Q: The target is an archaeal 2Fe-2S iron-sulfur cluster binding domain-containing protein.

Target sequence: MAKDMALLRFFRNGVILGSAEIEEDVPILEIADQAGIEIPRGCTSGNCGTCLVKLIQGEVPIPDPPPPGLDDYLIEDGYILACICVADAACDIETNPPL

Starting binder: SRRRVFHAFQKKDGPEELYFVTAERDKDDPDTIHFTLRDEDGNVIAEVTATKDEAEDKAAKLFLEFAKKVDADPNPGGEEQAKNFAKAVAKLAQ

Predicted complex (target, then binder):
Amino acid sequence: MAKDMALLRFFRNGVILGSAEIEEDVPILEIADQAGIEIPRGCTSGNCGTCLVKLIQGEVPIPDPPPPGLDDYLIEDGYILACICVADAACDIETNPPL
Amino acid sequence: SRRRVFHAFQKKDGPEELYFVTAERDKDDPDTIHFTLRDEDGNVIAEVTATKDEAEDKAAKLFLEFAKKVDADPNPGGEEQAKNFAKAVAKLAQ
């Protein structure tokens, strides 16, 4: 049961904030909220980029087409938008990345 | 609907073993919150109950005590994870 669980781990400046279970079709931002982890947000539609976070390890699918708040070079650098992106495998997320 | 708070941790330098801390309201008494520490096989290692009014104050300390109980050496972020667990418990208690 627990051994097969894929986990999201959240960090702030390299310090772990917590970890939570990945849920199918649940955006990373909502998972963070349920775990008591604060991620800045503005819109929740992917347009403004306020919920921008960076993958430290692992991969997260990017919607096709990519949302307006997520430029191609940000994607290449491992950035995702927590408000709309859904994890499907274990990964580590930096919640306060430098831009 | 019954939500639960779920946090996982593992030893930084130990074997790859996961431990799970959960908090959820009692199904019969909504003023009671159960805190449970489980290993990765689902075995309950410890369980503590609290009222919803005292749960937020206890949650961070209990999280750290649970980590200590399984000989987990929290990394520098262990206190921060405990605080975030307590924030989630506060939302559960509302």
């Amino acid at each position: 049961m627990a051994k097969d669980m894929a986990l999201l781990r959240f960090f702030r400046n390299g310090v772990i904030l917590g970890s939570a279970e990945i849920e199918e079709d649940v955006p990373i931002l909502e998972i963070a909220d349920q775990a008591g982890i604060e991620i800045p947000r503005g819109c929740t539609s992917g347009n403004c980029g306020t919920c921008l976070v960076k993958l430290i390890q692992g991969e997260v699918p990017i919607p096709d087409p990519p949302p307006p708040g997520l430029d191609d070079y940000l994607i290449e650098d491992g950035y995702i938008l927590a408000c709309i992106c859904v994890a499907d495998a274990a990964c580590d997320i930096e919640t306060n990345p430098p831009l | 609907s019954r939500r639960r708070v779920f946090h996982a941790f593992q030893k930084k330098d130990g074997p790859e073993e996961l431990y799970f801390v959960t908090a959820e309201r009692d199904k019969d008494d909504p003023d009671t919150i159960h805190f449970t520490l489980r290993d990765e096989d689902g075995n309950v290692i410890a369980e503590v109950t609290a009222t919803k009014d005292e749960a937020e104050d206890k949650a961070a300390k209990l999280f750290l005590e649970f980590a200590k109980k399984v000989d987990a050496d929290p990394n520098p972020g262990g206190e921060e994870q405990a605080k975030n667990f307590a924030k989630a418990v506060a939302k559960l208690a509302q």

Nothing here is measured; all structures and effects on binding are computed predictions.

The first mutant of the binder combines F6R and Q81I. F6 rests against target M5 and E21, and Q81 against target L17 and G18. Is the pair predicted to be harmful or helpful?

A: Harmful, apparently. The mutant has no reliable pose, and either mutation could be responsible. The starting design remains the template, the best binder so far.

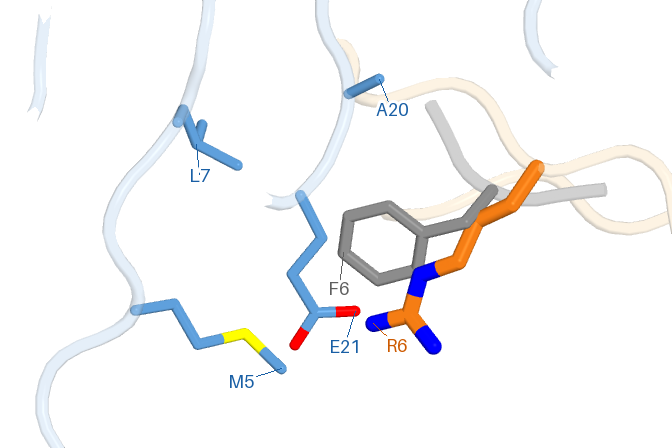
F6R near target M5, L7 and E21, with the old side chain gray, the new one orange and target residues blue. Only one of the repeated predictions is pictured each time, with dashes for its possible hydrogen bonds; the description keeps to bonds found in a majority of the models.

Q: Does Q81S alone, shortening the helix residue that lies on target L17 and G18, make the modelled binder stick better?

A: No, predicted binding is far worse, and the placement becomes uncertain. Serine is probably too short to cover that stretch of target strand.

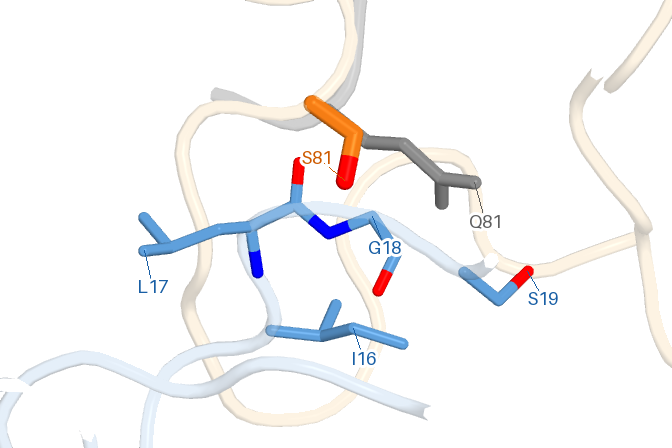
Q81S, overlaid on the template's pose, near target I16, L17 and G18.

Q: Binder E80 forms a salt bridge with target R12 and leans on L17. Would dropping E80S mean missing a better binder?

A: No, expected binding declines sharply, with no dependable pose. Serine has neither the charge to pair with R12 nor, presumably, the reach to cover L17.

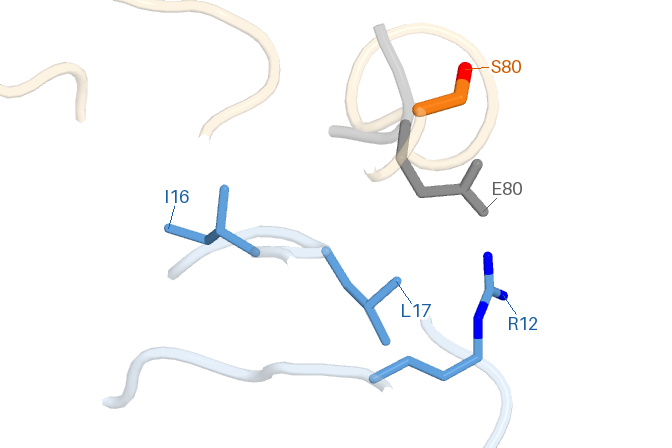
E80S, overlaid on the template's pose, near target R12 and L17.

Q: In a binder loop, E40 grazes target A2 and K3, while D41 has no lasting contact. Is predicted binding better after E40N with D41F?

A: It's much worse, and no clear binding arrangement emerges. Such faint contacts don't explain the loss.

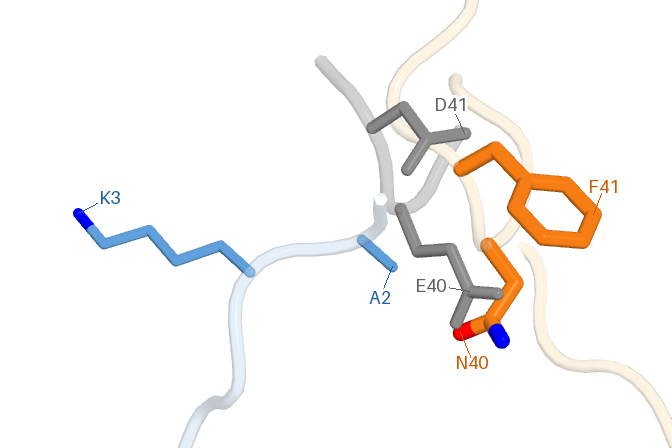
E40N and D41F near target A2 and K3.

Q: H7, on the binder's first strand, touches target A35 and hydrogen-bonds to its backbone. With H7R, would the modelled binder hold on more firmly?

A: No, less firmly, and the model cannot place it reliably. Arginine can donate hydrogen bonds, but its long, charged chain may be a poor substitute for a compact ring.

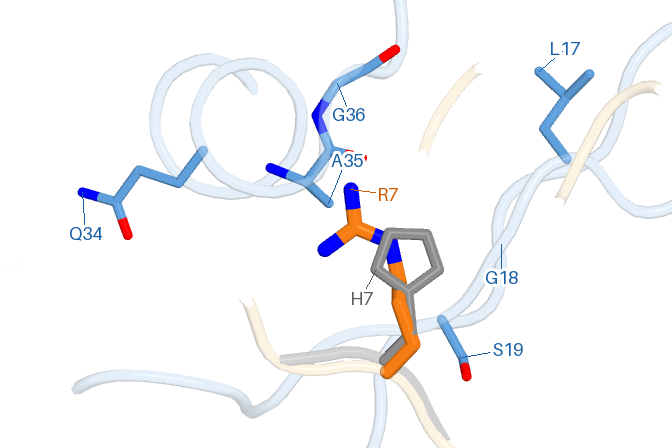
H7R, overlaid on the template's pose, near target G18, S19 and A35.

Q: H7F puts a different ring in place of that histidine beside target A35. Is it harmful or helpful?

A: Harmful, according to the prediction, with the pose again in doubt. Phenylalanine has no polar group to bond with the A35 backbone, so a ring alone seems insufficient.

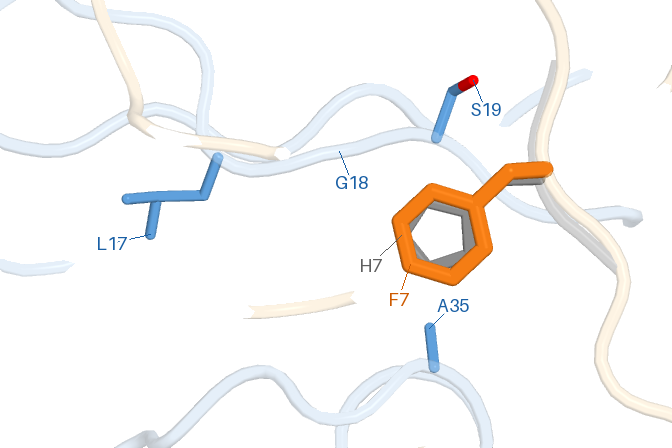
H7F, overlaid on the template's pose, near target G18, S19 and A35.

Q: Binder K87 only brushes target G36 and E38. Does K87I improve predicted binding?

A: No, it stays roughly where it was. Isoleucine settles against G36 without an evident gain, which suggests a peripheral position. The template keeps K87.

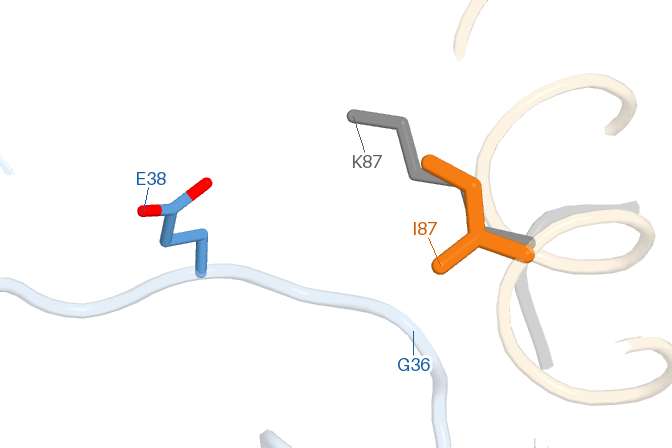
K87I near target G36 and E38.

Q: F85, on the same binder helix, has just a glancing contact with target A35. Would skipping F85V cost us a better binder?

A: No, predicted binding falls steeply and the pose is unresolved. That faint contact hardly accounts for it. The large ring may instead support the binder's own fold.

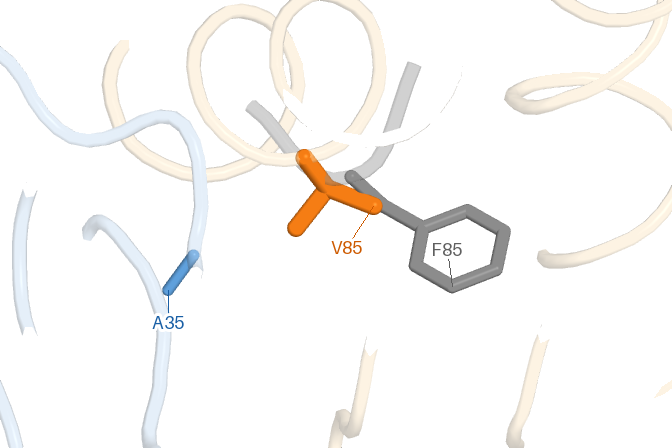
F85V, overlaid on the template's pose, near target A35.

Q: Binder N84 hydrogen-bonds to the backbone of target L17 and touches G36 and I37, while Q81 covers L17 and G18. Is modelled binding better after Q81I with N84Q?

A: It's far worse, with no trustworthy pose. A longer amide could misplace the hydrogen bond, and branched isoleucine could fit poorly, but their effects can't be separated.

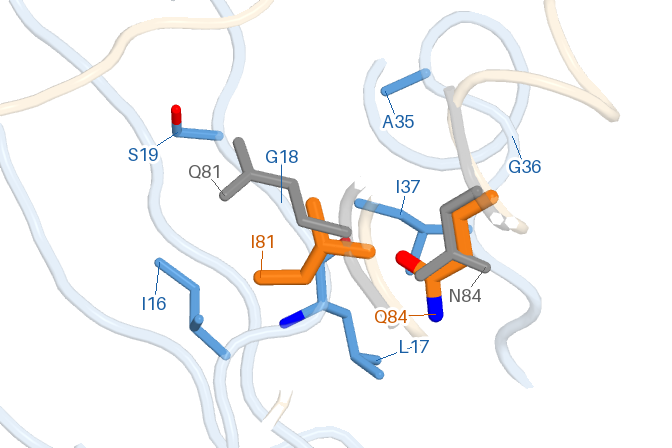
Q81I and N84Q, overlaid on the template's pose, near target L17, G18, G36 and I37.

Q: E80W puts a large ring where glutamate meets target R12 and L17. Would that binder be expected to grip more firmly?

A: No, much less firmly, and its position is uncertain. Small and large neutral replacements both fare badly, pointing to the salt bridge as the likely requirement.

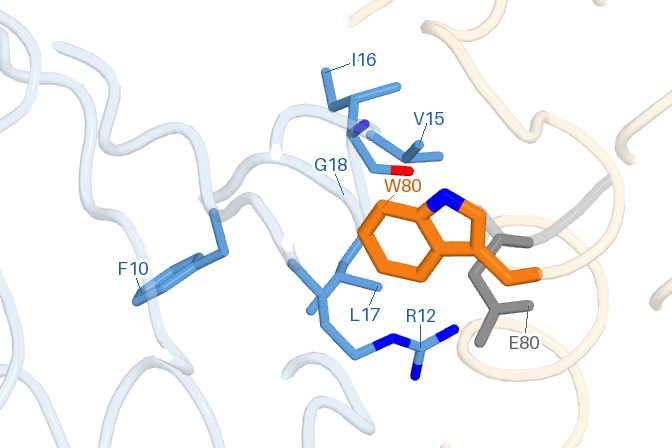
E80W, overlaid on the template's pose, near target R12, I16 and L17.

Q: L18, on the binder's second strand, sits against target L7. Is L18E harmful or helpful?

A: Helpful, the prediction says. Glutamate trades that nonpolar contact for a salt bridge with target R9. Binder H7 stops packing against A35, and binder A8 against L7, but the charge pairing appears to outweigh these losses. L18E joins the template.

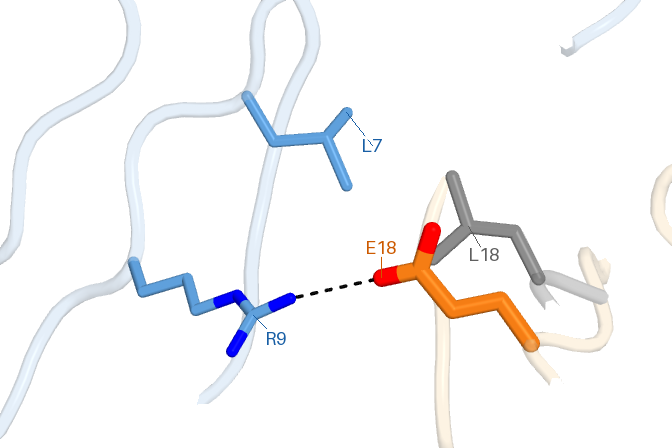
L18E near target L7 and R9.

Q: In this template, H7 retains its hydrogen bond to the backbone of target A35. Does H7Y make the binder stick better?

A: Yes, it improves predicted binding. Tyrosine keeps a hydrogen bond to A35 and also lies against target G18 and S19. It plausibly supplies both a broad ring and the polar tip that phenylalanine lacks. The template now carries L18E and H7Y.

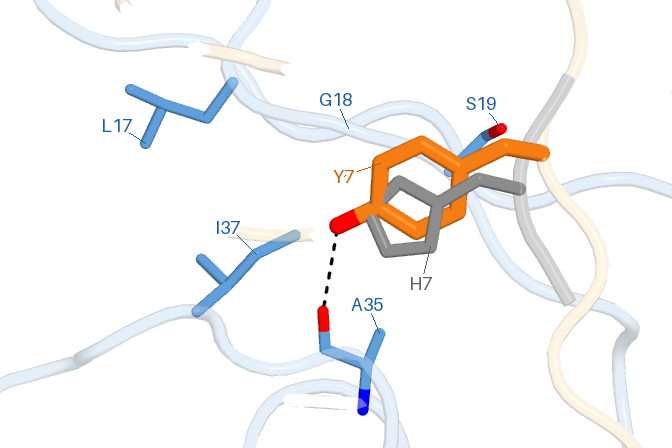
H7Y near target G18, S19 and A35.

Q: Y7N replaces that ring, which spans target G18, S19 and A35, with a small amide. Would leaving it out mean missing a better binder?

A: No, computed binding drops a long way. Asparagine hydrogen-bonds to target S19, including its backbone, but loses the ring's packing and the bond to A35. Binder K91 also comes off target D33. The new bonds seem a poor exchange for linking the target's strand and helix.

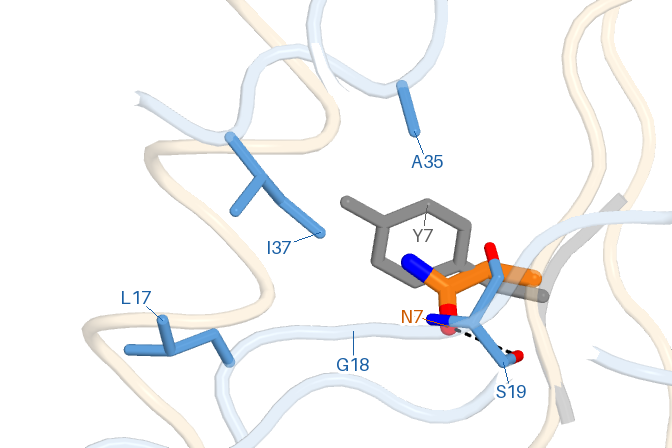
Y7N near target G18, S19 and A35.

Q: Binder Y7 contacts target G18, S19 and A35, and binder D41 just skims target M1. Is predicted binding better after Y7H with D41N?

A: It's worse. Histidine keeps G18 and the A35 bond but misses S19, and binder K91 loses target D33. N41 skims M1 as before. Given the earlier gain from H7Y, the smaller ring is the likelier cause.

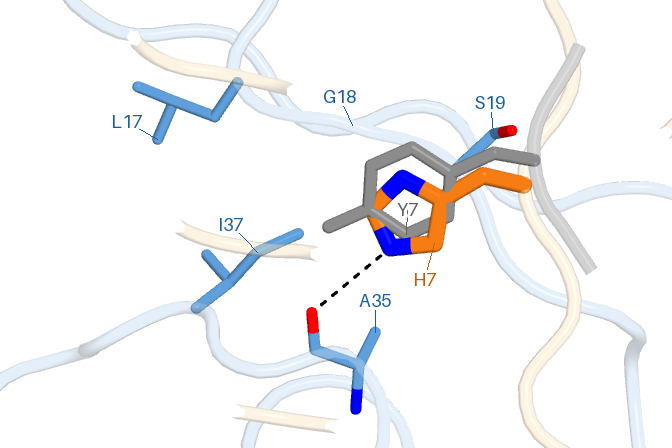
Y7H near target G18, S19 and A35.

Q: Y7F removes the hydroxyl from the residue bonded to target A35. It comes with E18A, where the glutamate has no persistent target contact in this template's prediction. Would this mutant hold on more firmly?

A: No, it is predicted to hold far less firmly, without a settled pose. Losing the hydroxyl fits the H7F result, but losing the charge near target R9 may also matter.

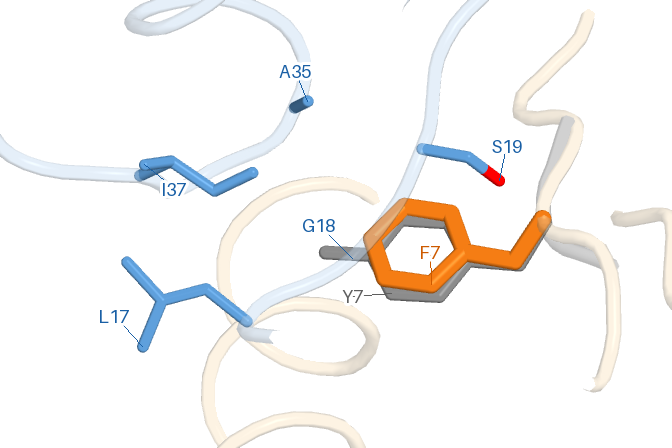
Y7F near target G18, S19 and A35.

Q: Binder R3 rests on target Q34, and Q81 now covers target I16, L17 and G18. Is R3M with Q81E harmful or helpful?

A: Very harmful, by prediction, and no convincing pose remains. Glutamate is about the size of glutamine, so a charge may be unwelcome on this largely nonpolar patch, though R3M could contribute too.

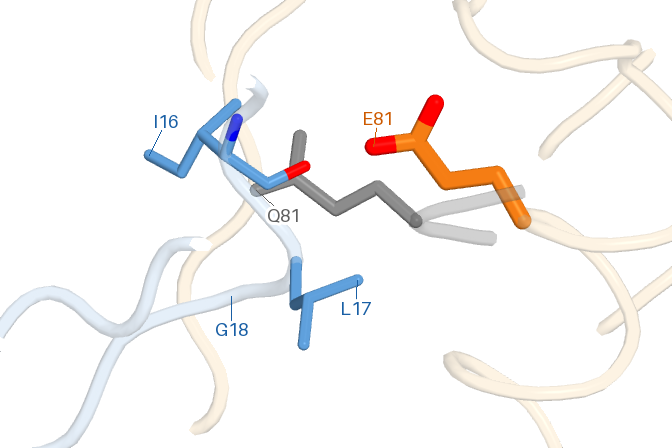
Q81E near target I16, L17 and G18.

Q: Binder N84 still bonds to the backbone of target L17 and touches G36. Does N84R improve modelled binding?

A: No, it makes it much worse and leaves the placement unclear. Arginine is probably too long for a space where asparagine reaches the backbone neatly.

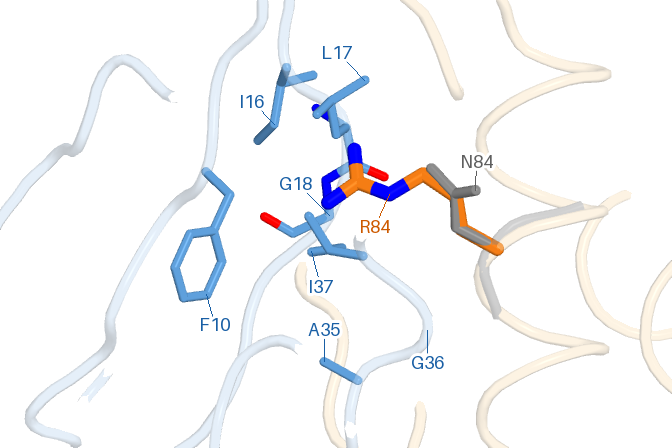
N84R, overlaid on the template's pose, near target L17, G36 and I37.

Q: R3K with Q81S alters the residues lying on target Q34 and on I16 through G18. Would discarding it mean missing a better binder?

A: No, predicted binding declines heavily. K3 makes no stable contact, and S81 gains a hydrogen bond to the L17 backbone but gives up glutamine's packing. Q81S alone is also costly in the starting design, so it could explain much of this.

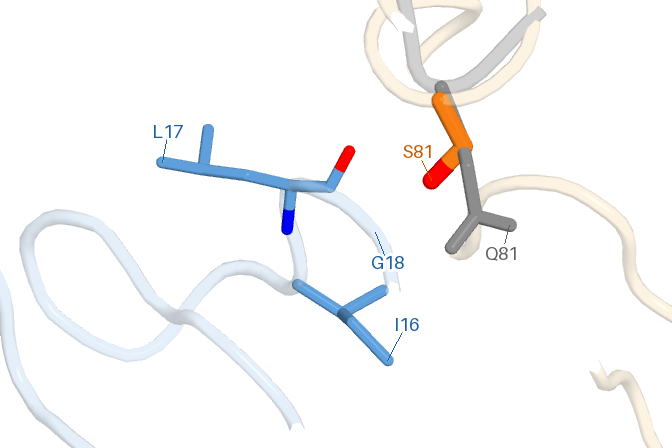
Q81S near target I16, L17 and G18.

Q: Binder F6 touches target M5, L7 and E21, while binder Q10 has no regular target contact. Is predicted binding better after F6M with Q10P?

A: Better, yes. Methionine keeps M5 and E21 but not L7, and binder F20 gains contact with target M5. P10 makes no steady contact. Flexible methionine may let neighbors settle, or proline may stiffen the binder, but neither can be credited alone. Both enter the template.

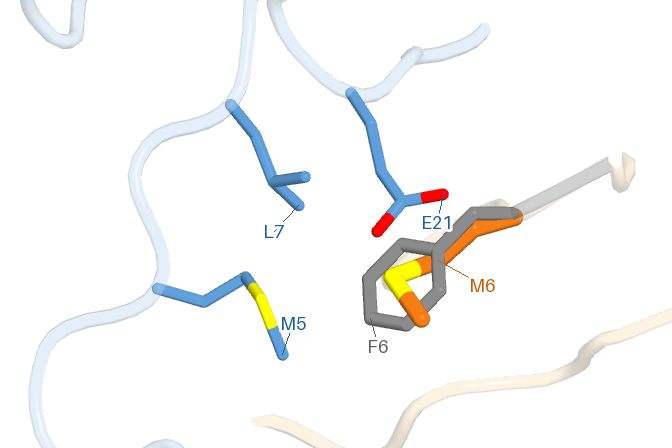
F6M near target M5, L7 and E21.

Q: Which design is best overall, and what does this target want from a binder?

A: The best carries F6M, H7Y, Q10P and L18E. Its predicted binding is far better than at the start, and its interface is modelled with confidence.

Final binder: SRRRVMYAFPKKDGPEEEYFVTAERDKDDPDTIHFTLRDEDGNVIAEVTATKDEAEDKAAKLFLEFAKKVDADPNPGGEEQAKNFAKAVAKLAQ

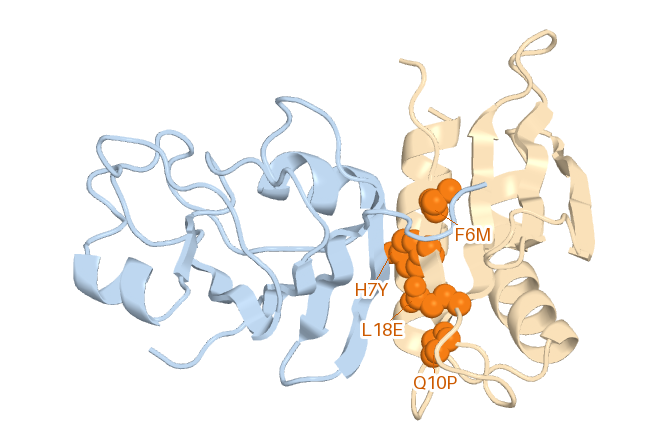
The final complex, with the target pale blue, the binder pale orange and side chains that differ from the start as orange spheres.

The predictions favor a binder strand laid along the target's, with a backbone hydrogen bond from binder A8 to target S19. Position 7 does best with a ring bearing a polar tip, as tyrosine covers target G18 and S19 and bonds to A35. Nonpolar M6 and F20 cover target M5, with F20 also meeting L7.

They also favor complementary charges: binder E80 with target R12, and binder E18 with target R9, although that bridge is not seen in every template. Binder R4 pairs with target E21 too, but no mutant tests it.

On the binder helix, the preference is for glutamine at 81 across target I16 to G18, and a short amide at 84 reaching the L17 backbone. Binder A88 on target A35, K91 on D33 and Q34, and loop residue R3 on Q34 complete the interface.

The predictions argue against neutralizing E80, shortening Q81, lengthening N84, or stripping Y7 of its ring or hydroxyl. They also caution against treating lightly contacting residues as free to change, since shrinking F85 and altering E40 and D41 together both carry large predicted costs.